# Designing a helical minibinder against a phage DUF551 protein

Target, a DUF551 domain-containing protein from unclassified Caudoviricetes: MKTAIQHLESVANFMRGVRLDPRTPSDVRAAIDGRTDAIDEFTESNGWIPVTDALPEDDDHIIMCDENGGRFSGRGSVLKHNLKKPEPTHGKTTRYTHWQLMPEAPL

Starting design, a 91-residue minibinder: HFLKKKLRETKKLIKELKEAHKILKKYIRWVKKRIKMLKKLRKIKPSDKKIIKEEKESKQMLKDGEFHKGEIEEALRMLKKQEKELEKALS

Predicted structure:
């Protein structure tokens, strides 16, 4: 199953290829110009939100990542607690840097 | 605050994908016309390898175009579902 991000990346890559093909009519190439920017902006984050930009609600179901690339699931309150207690404790990972809402389960 | 920002971004992307969908439909129509023209040329010059090659490439372009039109439609479906979920969470 593809995520929305994967579909968007596929579309953006295809449209760039169409834009560069000299056989493509000039009106189609002109219509593409600039339209992949919105797709790229959305996909560049890869869905990750820096903790400096925004925080989840306490009850949001999220995926978090830390500065070492580790990934963890939990509630938004877990992320917020980690940010307030930045010590490297024995059973805690390092500081979380980014988060995103938990994807829906597959159908 | 955060959910409102996410909703605005989702709505913006839905709008952009609807435009991308229109562009891709226009491209597909052009590719189909191109294939029809190449088929006529192949009947006139059945051994011309350039025409045979261009027809093959154009058929692949059509297949790729139709595939990515489907990708846009699926992305739209997923984003519209996300939009409804965000609206519910904000209500």
């Amino acid at each position: 199953m593809k995520t929305a991000i994967q579909h968007l990346e596929s579309v953006a890559n295809f449209m760039r290829g169409v834009r560069l093909d000299p056989r493509t009519p000039s009106d189609v190439r002109a219509a593409i110009d600039g339209r992949t920017d919105a797709i790229d902006e959305f996909t560049e984050s890869n869905g990750w939100i820096p903790v400096t930009d925004a925080l989840p609600e306490d009850d949001d179901h999220i995926i978090m990542c830390d500065e070492n690339g580790g990934r963890f699931s939990g509630r938004g309150s877990v992320l917020k607690h980690n940010l307030k207690k930045p010590e490297p404790t024995h059973g805690k990972t390092t500081r979380y840097t980014h988060w995103q809402l938990m994807p829906e389960a597959p159908l | 605050h955060f959910l409102k920002k996410k909703l605005r971004e989702t709505k913006k992307l839905i709008k952009e994908l609807k435009e991308a969908h229109k562009i891709l439909k226009k491209y597909i129509r052009w590719v189909k016309k191109r294939i029809k023209m190449l088929k006529k040329l192949r009947k006139i010059k059945p051994s011309d390898k350039k025409i045979i090659k261009e027809e093959k490439e154009s058929k692949q372009m059509l297949k790729d175009g139709e595939f990515h039109k489907g990708e846009i439609e699926e992305a739209l479906r997923m984003l519209k579902k996300q939009e409804k979920e965000l609206e519910k969470a904000l209500s």

The site is mostly helical. The binder's first helix covers a hydrophobic stretch including target L8, M15, V18, V28, I39 and F42, while its second runs past target H7, S10 and F14. Target R23, D27 and R35 supply salt bridges.

All structures and binding effects here are computed, not measured. Each trial mutates the incumbent, the best design so far, and is compared with it.

## 1. Y27N

Y27N sends computed binding sharply down. In the binder's first helix, tyrosine rests against target V18 and V28. Asparagine reaches only V18 and is probably too small and polar for this hydrophobic patch.

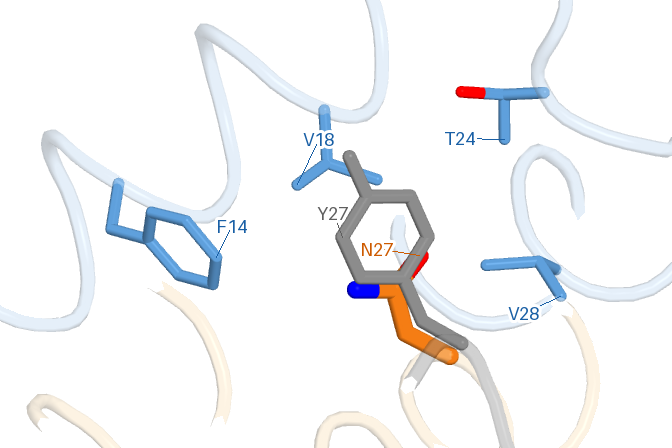
Y27N beside target F14, V18, T24 and V28, with the old side chain gray, the new one orange and target residues blue. Throughout, dashed lines are the polar contacts of just the one model drawn; only those that persist from model to model count as bonds in the text.

## 2. F2I and Y27F

With F2I and Y27F, predicted affinity is much lower. Isoleucine gives up the hold F2 has on target I49, A54 and W99. Phenylalanine at 27 keeps target V18 but trades V28 for F14, and the binder repositions. Either mutation could be responsible.

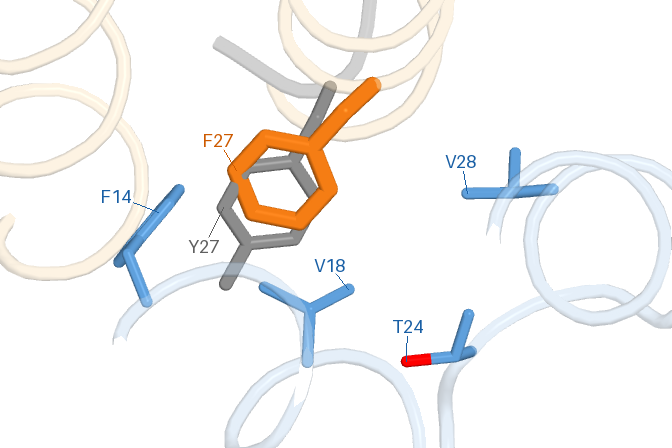
Y27F with target F14, V18, T24 and V28.

## 3. F2W

F2W leaves computed binding about level. Tryptophan retains target I49, A54 and W99 and adds L101. This patch seems to accept a larger aromatic without rewarding it, so F2 stays.

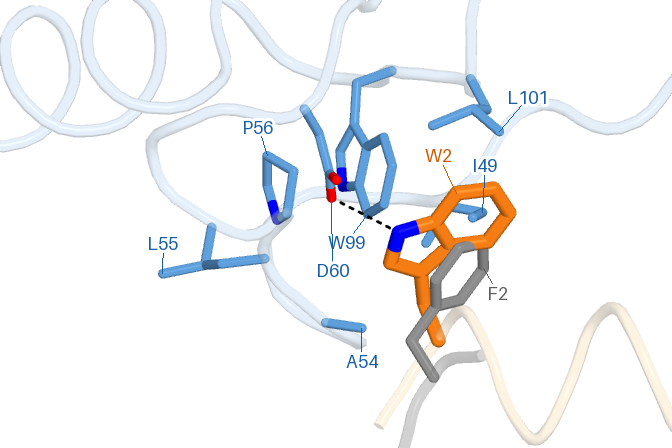
F2W among target I49, A54, W99 and L101.

## 4. L13N and H68Y

Pairing L13N with H68Y makes predicted affinity far lower. Binder L13 nestles against target L8, I39 and F42, whereas asparagine only grazes A4 and L8. On the second helix, tyrosine still meets target S10 and F14 but lacks histidine's hydrogen bond to S10. The binder also moves, and the two losses cannot be weighed separately.

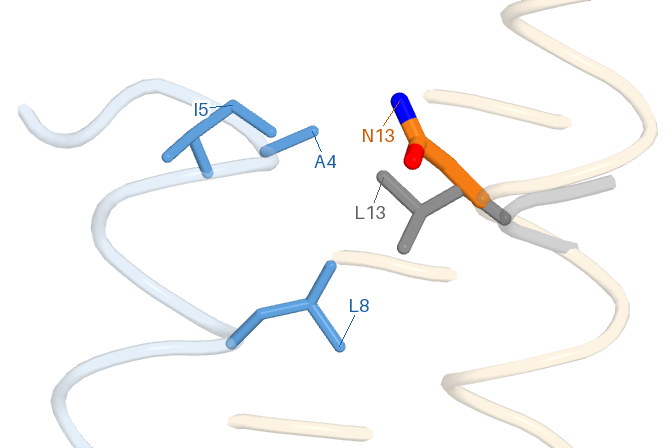
L13N near target A4, I5 and L8, with the old binder superimposed on the new pose.

## 5. I23Y and M78Q

Computed binding goes down with I23Y and M78Q. Tyrosine keeps target A31 but loses I32. Glutamine lets go of target T3 and H7, stays against A4 and hydrogen-bonds to the backbone of K2 and A4. The new bonds apparently do not offset the pair's lost packing.

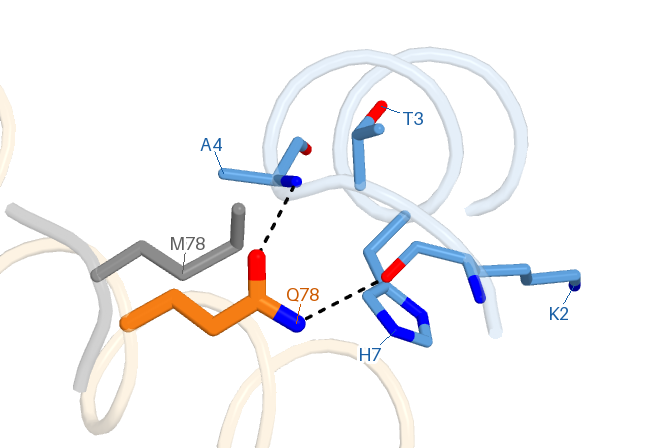
M78Q beside target K2, T3, A4 and H7.

## 6. L13W and E54Y

L13W plus E54Y gives much lower predicted affinity. Tryptophan leaves target L8 and I39 to lie against A38, E41 and F42, hydrogen-bonding to S45. Tyrosine forfeits the salt bridge from binder E54 to target R23, and binder F2 loses target I49 and W99. Poorer hydrophobic fit and the missing charge may both contribute.

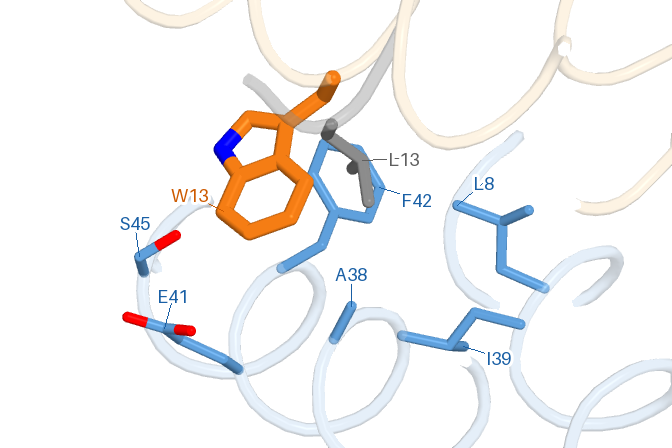
L13W with target L8, A38, I39, E41, F42 and S45.

## 7. E74D

Predicted affinity is lower for E74D. Glutamate on the binder's second helix leans against target H7, which the shorter aspartate only brushes. Since the charge is unchanged, reach is the likely issue.

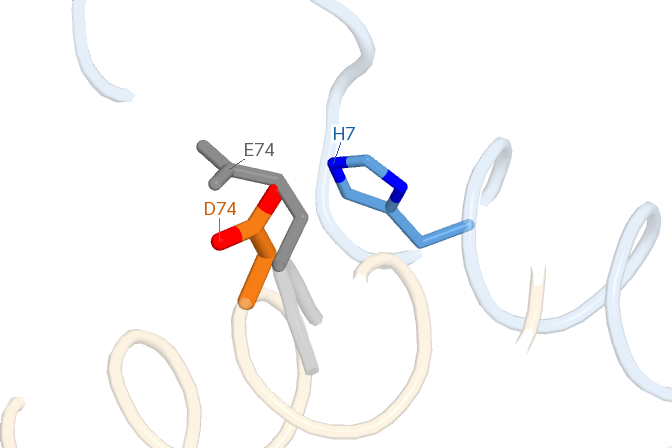
E74D next to target H7.

## 8. L13W and E16Y

Combining L13W with E16Y brings computed binding down. Tryptophan now meets target I5, L8 and F42, while tyrosine takes up L8, I39 and F42. Binder E16's salt bridge to target R35 disappears, as does binder E19's contact with that arginine. The added aromatic bulk may not repay those losses.

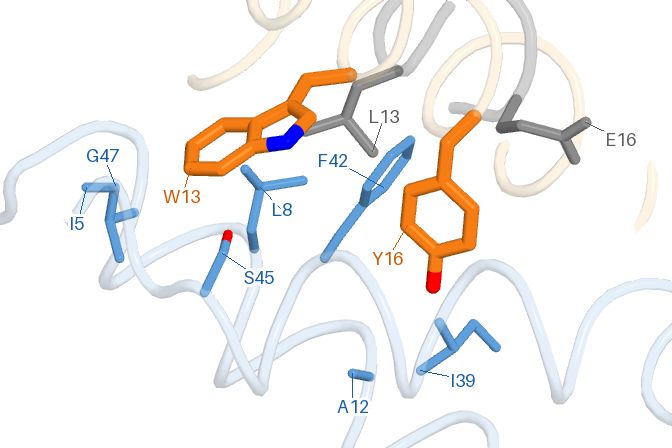
L13W and E16Y around target I5, L8, I39 and F42.

## 9. L17V and K81E

Predicted affinity hardly moves with L17V and K81E. Valine keeps target L8 but loses I39, and glutamate drops lysine's faint contact with target E104. Neither lost contact looks essential, and the starting design remains the incumbent.

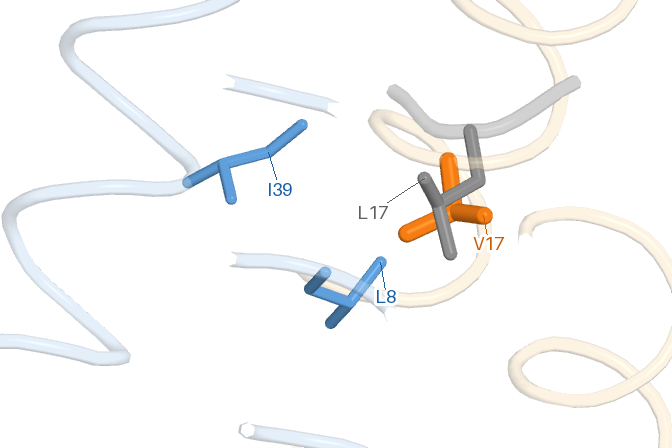
L17V with target L8 and I39.

## 10. Y27E

Y27E drives computed binding far down. The complex can no longer be modelled reliably, so glutamate's contacts are unknown. A charge plausibly fits poorly where tyrosine covers target V18 and V28.

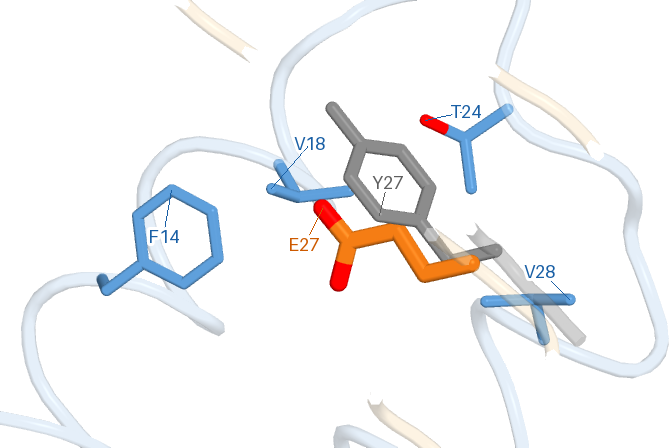
Y27E near target F14, V18, T24 and V28.

## 11. D64E and A75V

D64E and A75V leave predicted affinity essentially unchanged. Glutamate meets target F14 as aspartate does. Valine sits against target A4, H7 and L8, where alanine makes only slight contact, but binder L13 loses target I39 and binder M78 loses target T3. Gains and losses may cancel, and neither mutation is kept.

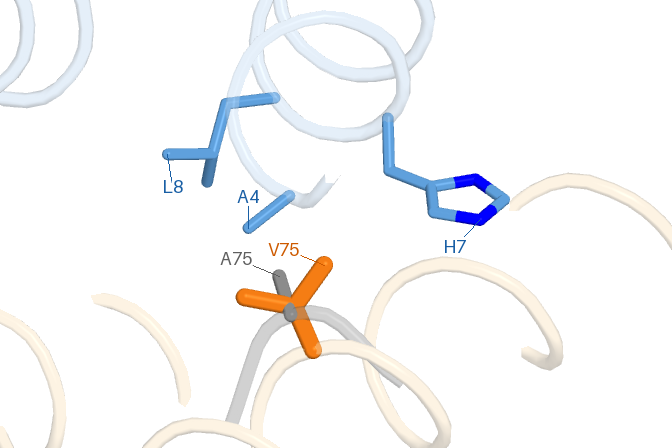
A75V against target A4, H7 and L8.

## 12. A20V and E85R

With A20V and E85R, computed binding goes up. Valine contacts target M15, as alanine does, but offers more hydrophobic surface. Binder E85 lies near the like-charged target E104; arginine removes that pairing without finding a consistent partner. Snugger packing, relieved repulsion or both could explain the gain. Both mutations enter the incumbent.

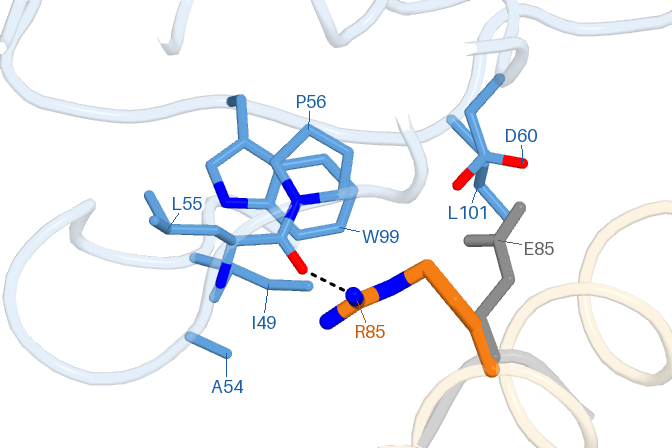
E85R with target I49, A54, W99 and L101, the old binder superimposed on the new pose.

## 13. E74M

Computed binding holds roughly steady with E74M, which is not adopted. Methionine lies against target H7 as glutamate does, while the distant salt bridge from binder E54 to target R23 lapses. Alongside E74D, this suggests that length matters more than charge at 74.

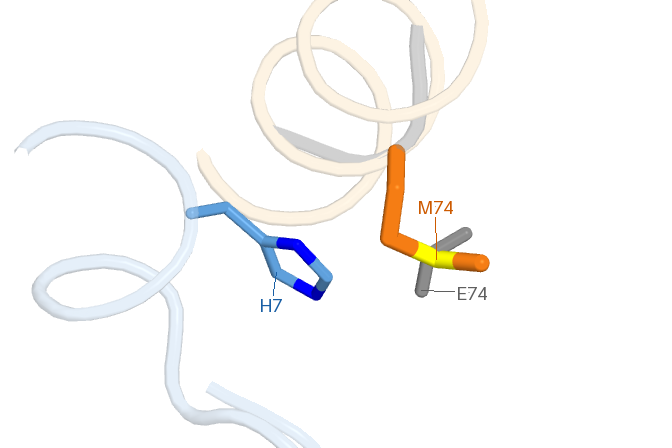
E74M beside target H7, with the old binder overlaid on the new pose.

## 14. L13M

Predicted affinity is higher with L13M. Methionine touches the same target L8, I39 and F42 as leucine. Binder E16 and V20 gain packing against target R35, while binder L17 loses target I39. The contacts do not fully explain the gain, though a flexible, unbranched chain may settle better here. L13M joins the incumbent.

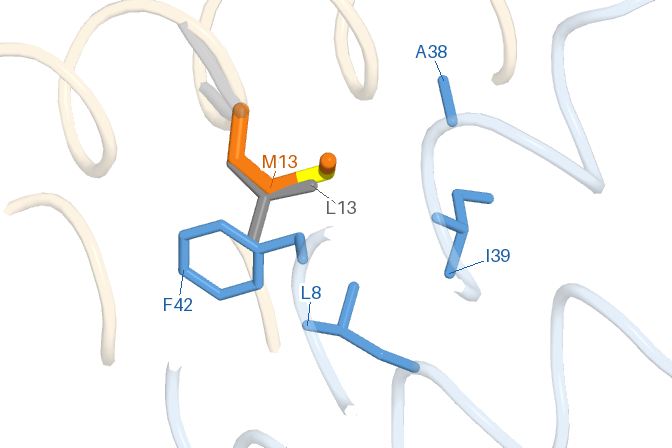
L13M among target L8, A38, I39 and F42, with the old binder overlaid on the new pose.

## 15. G65M and K81W

G65M with K81W takes computed binding steeply down. Methionine contacts target F14, which glycine only skims. Tryptophan spreads across target L101 through E104, where lysine meets just E104. Meanwhile, binder I23 and L24 lose target M15, and binder E16 loses packing against target R35. Bulk on the second helix may unseat the first, though neither mutation is tested alone.

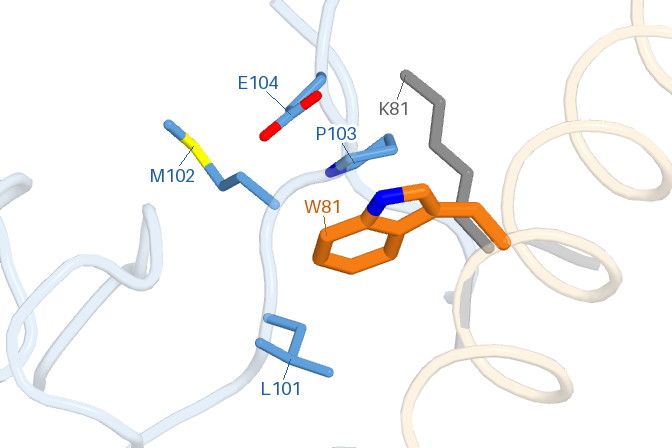
K81W along target L101, M102, P103 and E104, with the old binder superimposed on the new pose.

## 16. I23F

For I23F, predicted affinity is lower. Phenylalanine keeps the incumbent's contacts with target M15 and A31 and adds V18, V28 and I32. However, binder L24 loses target M15, binder K6 loses its hydrogen bond to target N46, and binder E16 loses packing against target R35. The ring may disturb the helix's seating, consistent with the earlier pair containing I23Y.

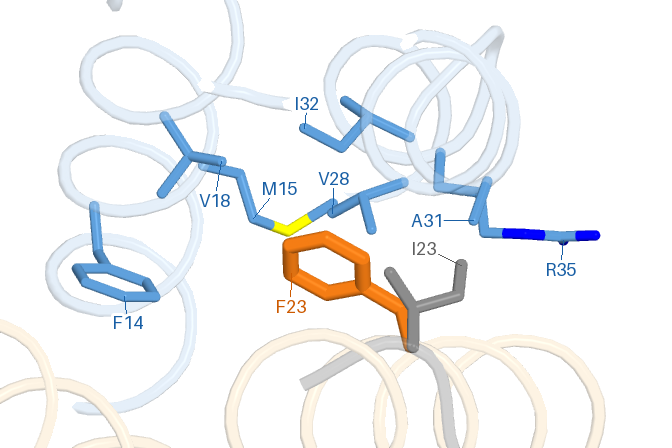
I23F among target M15, V18, V28, A31 and I32.

## The resulting design

The best design carries L13M, A20V and E85R, and its predicted affinity is far higher than the starting design's. In its confidently modelled interface, binder R85 hydrogen-bonds to the backbone of target M102.

Final sequence: HFLKKKLRETKKMIKELKEVHKILKKYIRWVKKRIKMLKKLRKIKPSDKKIIKEEKESKQMLKDGEFHKGEIEEALRMLKKQEKRLEKALS

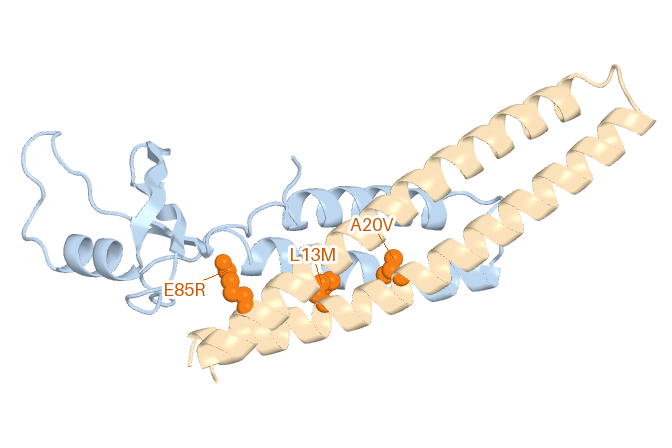
The whole final complex, with the target pale blue, the binder pale orange and the side chains that differ from the start as orange spheres.

## What this target wants

The predictions favor a well-fitted hydrophobic face on the binder's first helix: methionine at 13 against target L8, I39 and F42, isoleucine at 23 by target M15 and A31, and tyrosine at 27 over target V18 and V28. Position 2 accepts phenylalanine or tryptophan beside target W99, and position 74 prefers a side chain long enough to reach target H7.

Valine at 20 and arginine at 85 are favored as a pair. Binder E16's salt bridge to target R35 and binder H68's hydrogen bond to target S10 look worth keeping, although neither is tested alone.

The predictions argue against asparagine or glutamate at 27, aspartate at 74 and aromatics at 23. Designs with tryptophan at 13 or 81 also fare poorly, always alongside another mutation. Added contacts are best judged together with what the rest of the interface gives up.